# Reading an antibody interface on a DUF4183 protein

The antibody Fv studied here covers a patch of strands and loops on a DUF4183 domain-containing protein from Paenibacillaceae. The surface mixes acidic side chains, exposed hydrophobic groups and small polar residues. Nothing has been tested at the bench: every structure and every effect on binding is a model's prediction.

Target sequence: MLPEVNRYFYLSPTDIQLNSPVTIPATQFTNDQGQPVTEFVTLGPSSYSSLFLNGILQKSSLSRISANALTLNAMGGTIYAGTSIILEIIHFSVIMDP

Starting antibody: VH: QVQLQESGPGLVKPSETLSLTCTVSGFSVSSYSLHWVRQAPGKGLEWLGVINLEGRTGYNTPFTSRLTISVDTSKNQFSLKLSSVTAADTAVYYCARFFLLALDHWGQGTLVTVSS VL: EIVLTQSPDFQSVTPKEKVTITCRASQSVYKFLHWYQQKPDQSPKLLIKHATELASGIPSRFSGSGSGTDFTLTINSLEAEDAATYYCQQNLDDEMTFGQGTKLEIK

Residues are numbered sequentially along each chain, not by an antibody convention. Each round makes one substitution in the current lead, the best design so far, and is judged against it.

## 1. Light-chain F32Y

Light-chain F32, in CDR-L1, rests against target T23, P25, N68 and A69. What happens when F32Y adds a hydroxyl to its ring?

Computed binding goes down sharply, and the starting design remains the current lead. The variant cannot be placed reliably on the target, so its contacts are unknown. The ring may sit too snugly to accept an extra polar group.

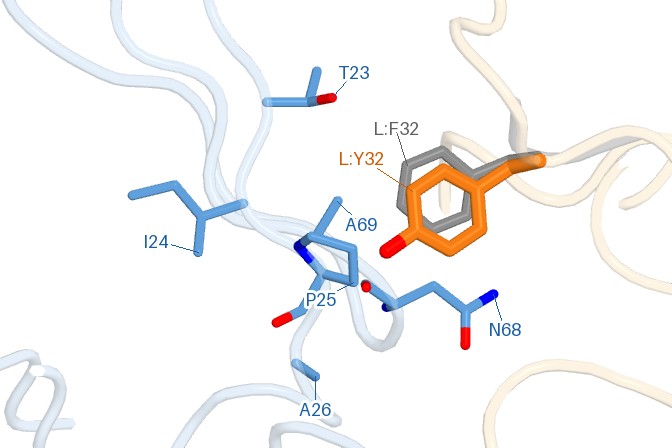
Light-chain F32Y is overlaid on the earlier pose near target T23, P25, N68 and A69, with the old side chain gray, the new one orange and the target residues blue. Dashes in these pictures mark polar contacts in a single prediction; a bond that most other predictions lack is treated as absent in the text.

## 2. Heavy-chain V50L

Heavy-chain V50, in CDR-H2, only grazes target L43. How does the longer side chain of V50L fare?

The substitution is predicted to be very harmful and is dropped. No dependable binding geometry emerges, so contacts cannot explain the loss. One possibility is that leucine crowds neighboring antibody residues and distorts the binding site.

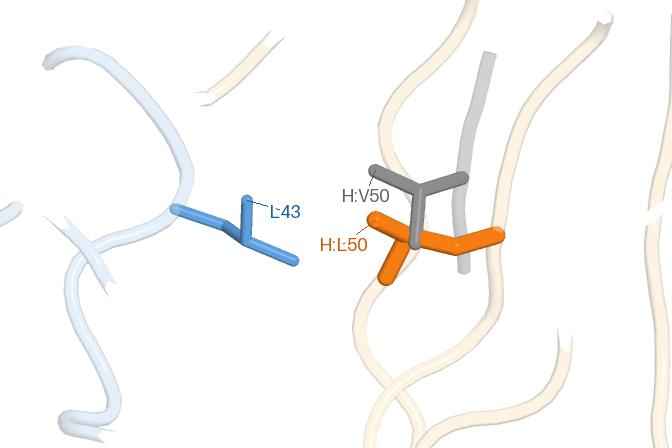
Heavy-chain V50L is shown beside target L43.

## 3. Heavy-chain E54K

Heavy-chain E54, in CDR-H2, hydrogen-bonds to target N6, touches V41 and lies near E4. What does reversing its charge with E54K do?

The modelled interface improves greatly, and this variant becomes the current lead. The lysine lies against target E4 and V41, while heavy-chain N52 gains a hydrogen bond to the target T42 backbone. No salt bridge appears at the lysine, so the likeliest benefit is relief of repulsion between two carboxylates, outweighing the lost bond to target N6.

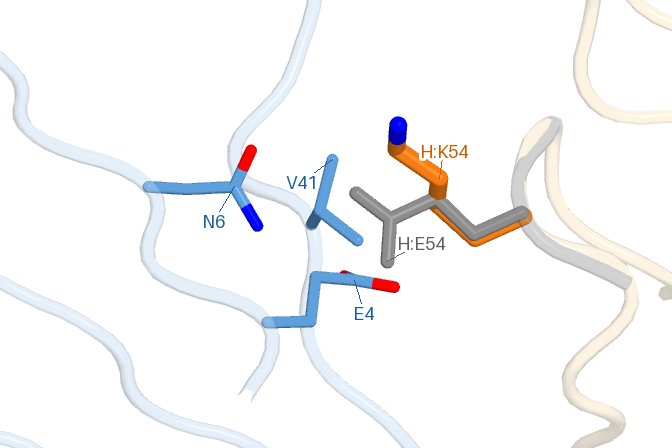
Heavy-chain E54K is shown with target E4, N6 and V41.

## 4. Heavy-chain L100H

Heavy-chain L100, in CDR-H3, makes only glancing contact with target T27 and T38. Does the polar ring of L100H make a difference?

Computed binding is about level, and the current lead stands. Histidine just brushes target T27, suggesting a peripheral position. Hydrogen bonds from heavy-chain N52 to target T42 and from light-chain N91 to target N68 are lost without evident cost.

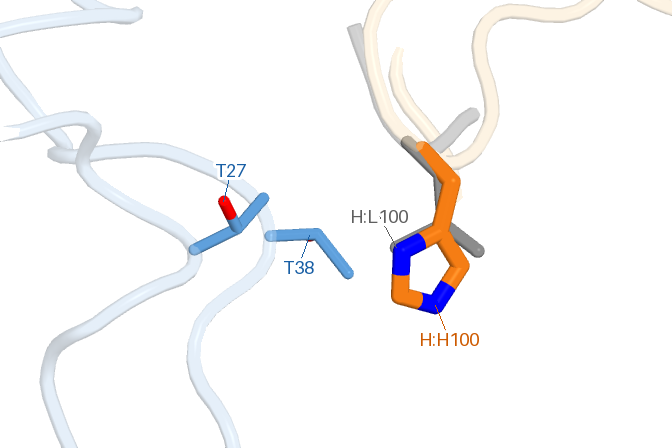
Heavy-chain L100H appears near target T27 and T38.

## 5. Heavy-chain F98K

In the current lead, heavy-chain F98 of CDR-H3 leans on target N68. What follows when F98K exchanges the aromatic ring for a flexible, charged side chain?

Computed binding goes up, and F98K joins E54K in the current lead. The lysine forms a salt bridge with target E39 and a hydrogen bond to N68. Heavy-chain L101 also reaches target N68, although heavy-chain R56 loses its hydrogen bond to target H91. An amine probably suits this polar spot because it can pair with both an acid and an amide.

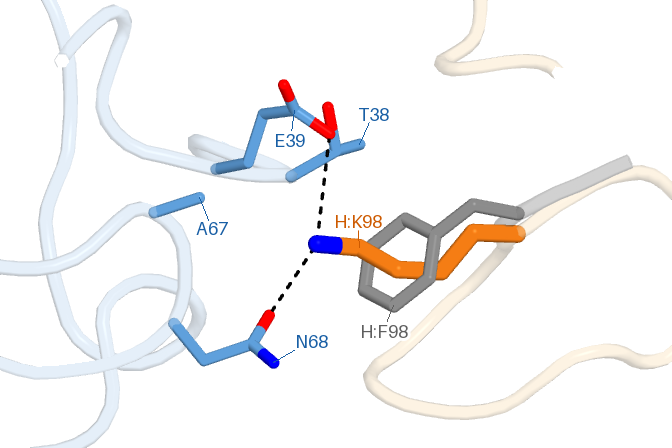
Heavy-chain F98K is drawn among target T38, E39, A67 and N68.

## 6. Heavy-chain K54E

Heavy-chain K54 contacts target E4 and V41. With heavy-chain K98 now present, what is the effect of restoring glutamate through K54E?

The reversal is computed to be unfavorable, so lysine stays. Glutamate still touches target V41 but again brings negative charge close to E4, supporting the electrostatic reading of round 3.

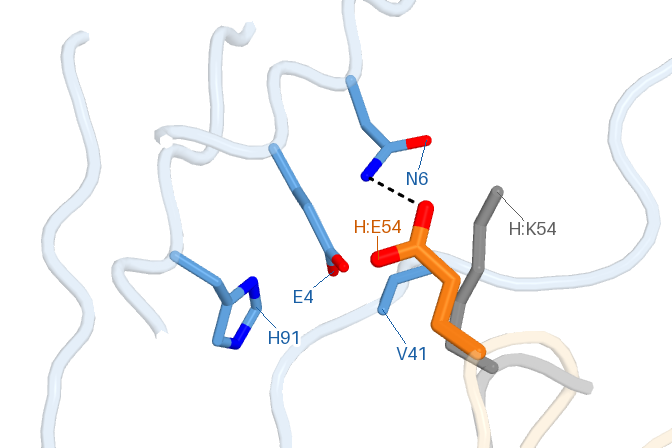
Heavy-chain K54E is shown with target E4, N6, V41 and H91.

## 7. Heavy-chain T57M

Heavy-chain T57, in CDR-H2, skims target L43 and G44. What comes of the greater reach of T57M?

The substitution is predicted to be harmless but brings no clear gain, and it is not kept. Methionine touches the same residues just as lightly, so its extra length apparently finds no useful surface.

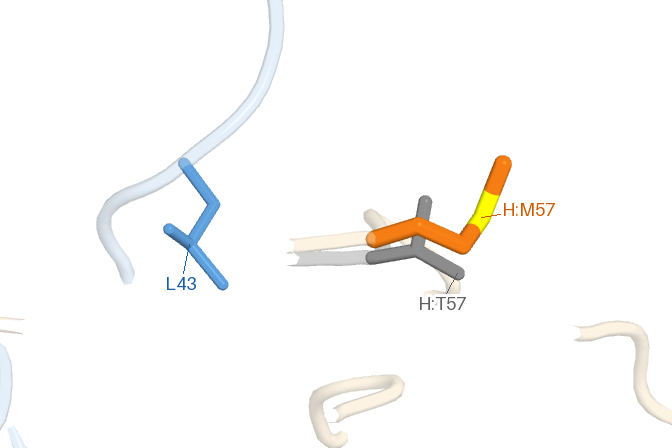
Heavy-chain T57M appears beside target L43.

## 8. Heavy-chain R56N

Heavy-chain R56, in CDR-H2, forms a salt bridge with target E4 and lies along L43 and H91. How does the shorter, neutral side chain of R56N compare?

The modelled interface deteriorates, and arginine is retained. Asparagine hydrogen-bonds to the target L43 backbone and contacts L43 and G44, but no longer reaches E4 or H91. The new bond seems a poor trade for arginine's charge and length.

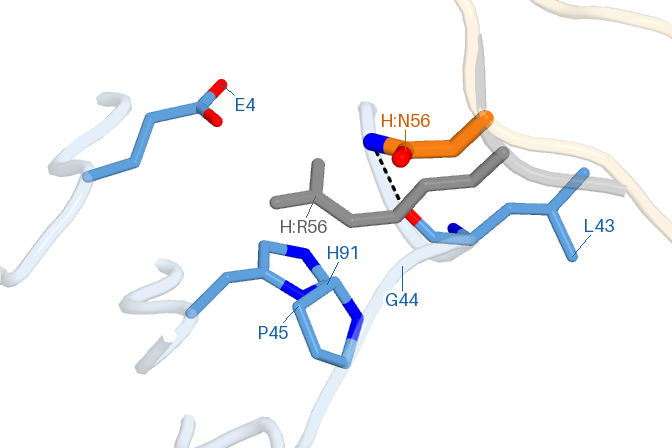
Heavy-chain R56N is drawn with target E4, L43, G44 and H91.

## 9. Heavy-chain N52S

Heavy-chain N52, also in CDR-H2, sits against target L43. What happens when N52S shortens it?

This is predicted to impair binding and is set aside. Serine hydrogen-bonds to target T42, and heavy-chain R56 regains its bond to target H91. However, serine leaves target L43, and light-chain D94 loses both its contact with that leucine and its bond to target T42. These losses probably outweigh the gains.

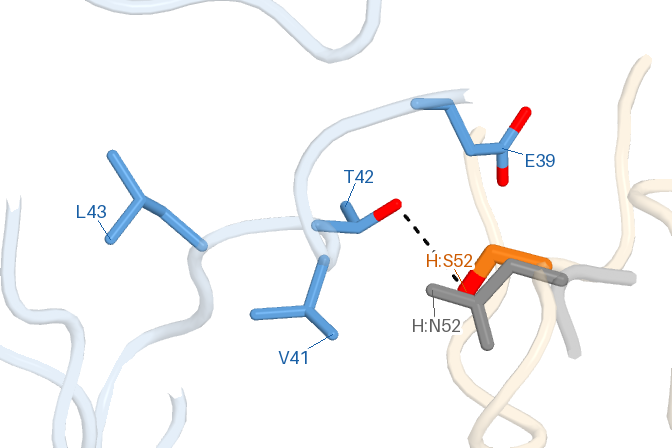
Heavy-chain N52S is shown among target E39, V41, T42 and L43.

## 10. Heavy-chain N52Y

Suppose heavy-chain N52, still against target L43, is enlarged instead. How does N52Y perform?

Computed binding goes down, so asparagine remains. Tyrosine settles on target T42, and light-chain D94 again loses its hold on target T42 and L43. Since smaller and larger residues cause the same disruption, asparagine may help both antibody chains fit around this target loop.

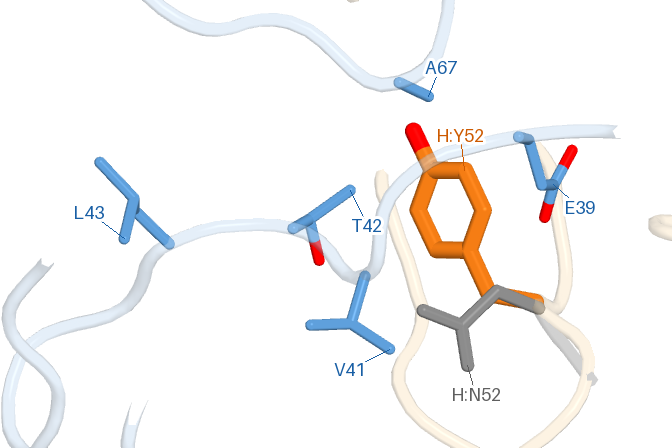
Heavy-chain N52Y appears with target E39, V41, T42, L43 and A67.

## 11. Heavy-chain L100R

Heavy-chain L100 now has just a faint contact with target T27. What does a positive charge, introduced by L100R, do here?

Predicted binding hardly moves, and the current lead is unchanged. Arginine also merely grazes target T27. With leucine, histidine and arginine performing alike, this side chain probably contributes little.

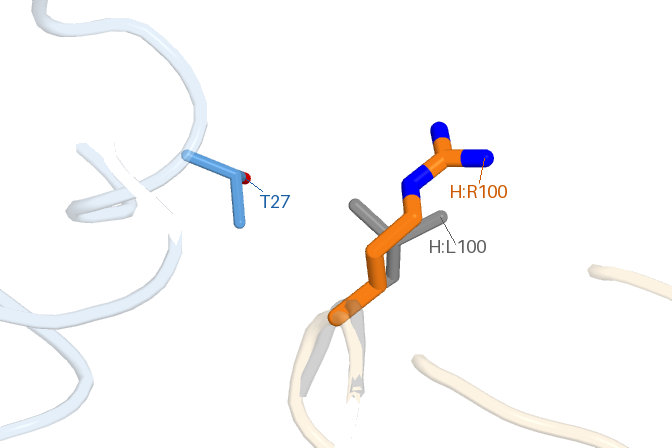
Heavy-chain L100R is drawn near target T27.

## 12. Light-chain N91Y

Light-chain N91, in CDR-L3, hydrogen-bonds to target N68 through both backbone and side chain. What is the result of N91Y?

The substitution is computed to be roughly neutral and is not carried forward. The backbone bond survives, and the ring rests on target N68. That packing plausibly offsets the missing side-chain bond.

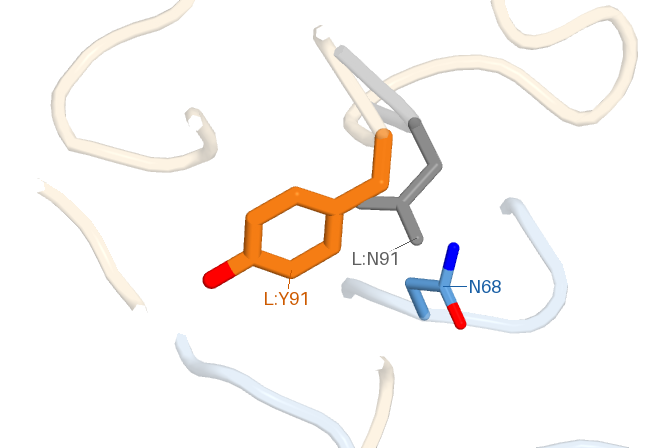
Light-chain N91Y is shown beside target N68.

## 13. Heavy-chain R56L

Heavy-chain R56 combines a salt bridge to target E4 with packing against L43 and H91. How does the purely hydrophobic side chain of R56L fare?

It is predicted to be harmful, and arginine stays. Leucine preserves the packing but cannot pair with target E4. Heavy-chain K54 takes up that salt bridge, while light-chain D94 loses its bond to target T42. Together with R56N, this suggests that the position needs charge and reach as well as packing.

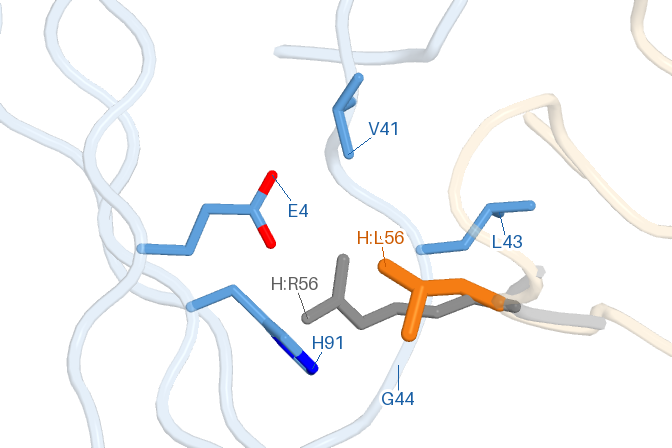
Heavy-chain R56L appears among target E4, V41, L43, G44 and H91.

## 14. Heavy-chain L53R

Heavy-chain L53, in CDR-H2, lies against target E39 and V41. What happens when L53R puts a positive charge there?

Computed binding stays about the same, and leucine is kept. Arginine exchanges the packing for a salt bridge with target E39, while heavy-chain R56 gains a bond to the target L43 backbone and contact with G44. Gains and losses may cancel, particularly as heavy-chain K98 already pairs with target E39.

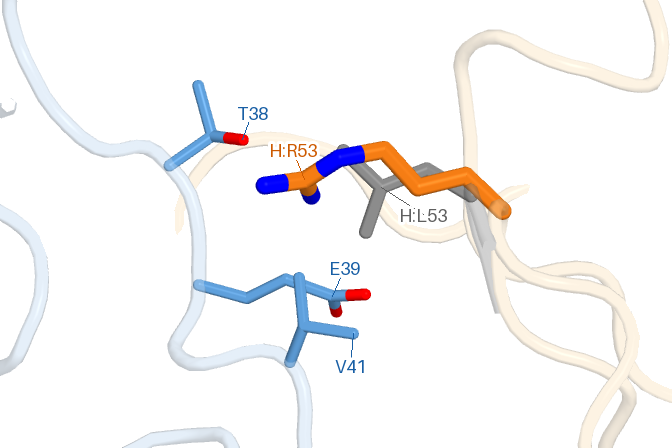
Heavy-chain L53R is drawn with target T38, E39 and V41.

## 15. Heavy-chain S33L

Heavy-chain S33, in CDR-H1, hydrogen-bonds to target E39. What follows when S33L replaces it with a larger, nonpolar residue?

The modelled interface deteriorates severely, and the variant is discarded. Leucine presses against target E39 with no hydrogen bond to offer. That glutamate also loses its salt bridge with heavy-chain K98 and its contact with heavy-chain L53, and heavy-chain K54 leaves target V41. The added bulk probably disturbs the whole arrangement around the acid.

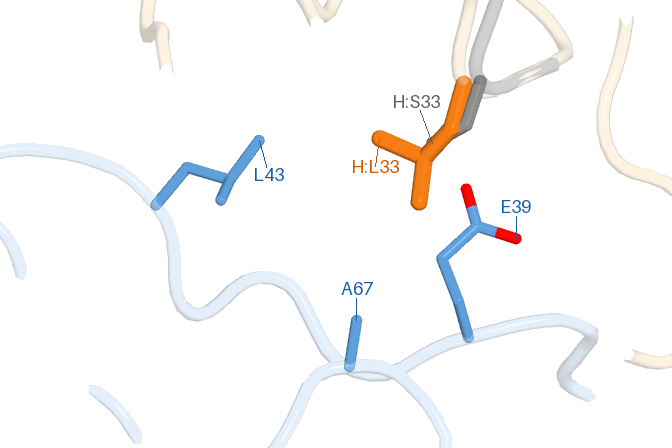
Heavy-chain S33L is shown near target E39, L43 and A67.

## 16. Heavy-chain F99I

Heavy-chain F99, in CDR-H3, rests on target T38. How does F99I, another hydrophobic choice, compare?

The substitution is computed to be unfavorable, so phenylalanine remains. Isoleucine makes no consistent contact with the target, probably because its shorter, branched side chain cannot span the gap.

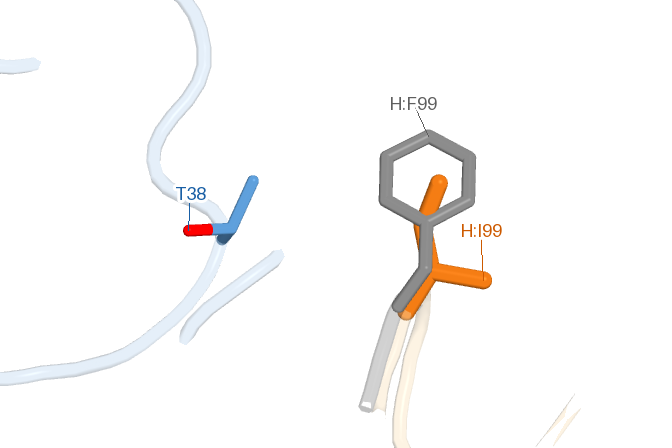
Heavy-chain F99I appears beside target T38.

## What this target wants from a binder

The best design carries heavy-chain E54K/F98K. Its modelled interface is confidently placed, and its predicted binding is far better than that of the starting antibody.

Final antibody: VH: QVQLQESGPGLVKPSETLSLTCTVSGFSVSSYSLHWVRQAPGKGLEWLGVINLKGRTGYNTPFTSRLTISVDTSKNQFSLKLSSVTAADTAVYYCARKFLLALDHWGQGTLVTVSS VL: EIVLTQSPDFQSVTPKEKVTITCRASQSVYKFLHWYQQKPDQSPKLLIKHATELASGIPSRFSGSGSGTDFTLTINSLEAEDAATYYCQQNLDDEMTFGQGTKLEIK

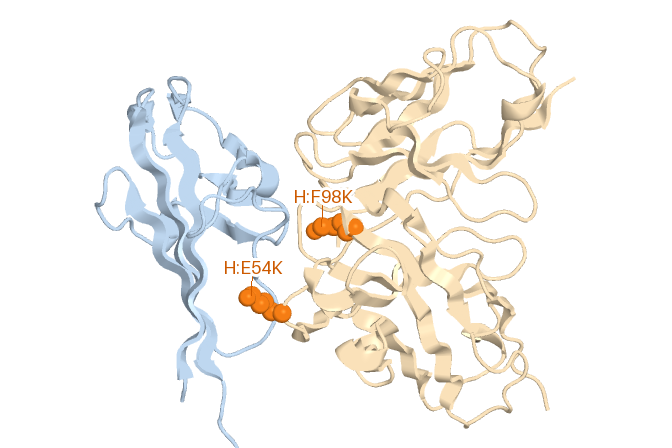
The final complex is shown with the target pale blue, the antibody pale orange and the heavy-chain E54K/F98K side chains as orange spheres.

The predictions favor well-placed positive charge facing the target's acids: heavy-chain K54 and R56 near target E4, and heavy-chain K98 linking target E39 and N68. They also favor a small hydrogen-bond donor at heavy-chain position 33, asparagine at heavy-chain 52 with light-chain D94 engaging target T42 and L43, and phenylalanine at heavy-chain 99 and light-chain 32. Light-chain Y30 and L92 and heavy-chain L101 make further contacts but, like light-chain D94, are untested.

Heavy-chain positions 53, 57 and 100 and light-chain 91 tolerate the substitutions tried without predicted gain, even when a new salt bridge forms. The predictions argue against an acid at heavy-chain 54 and against shorter, neutral residues at heavy-chain 56. They argue most strongly against the added bulk of leucine at heavy-chain 33 or 50 and of tyrosine at light-chain 32.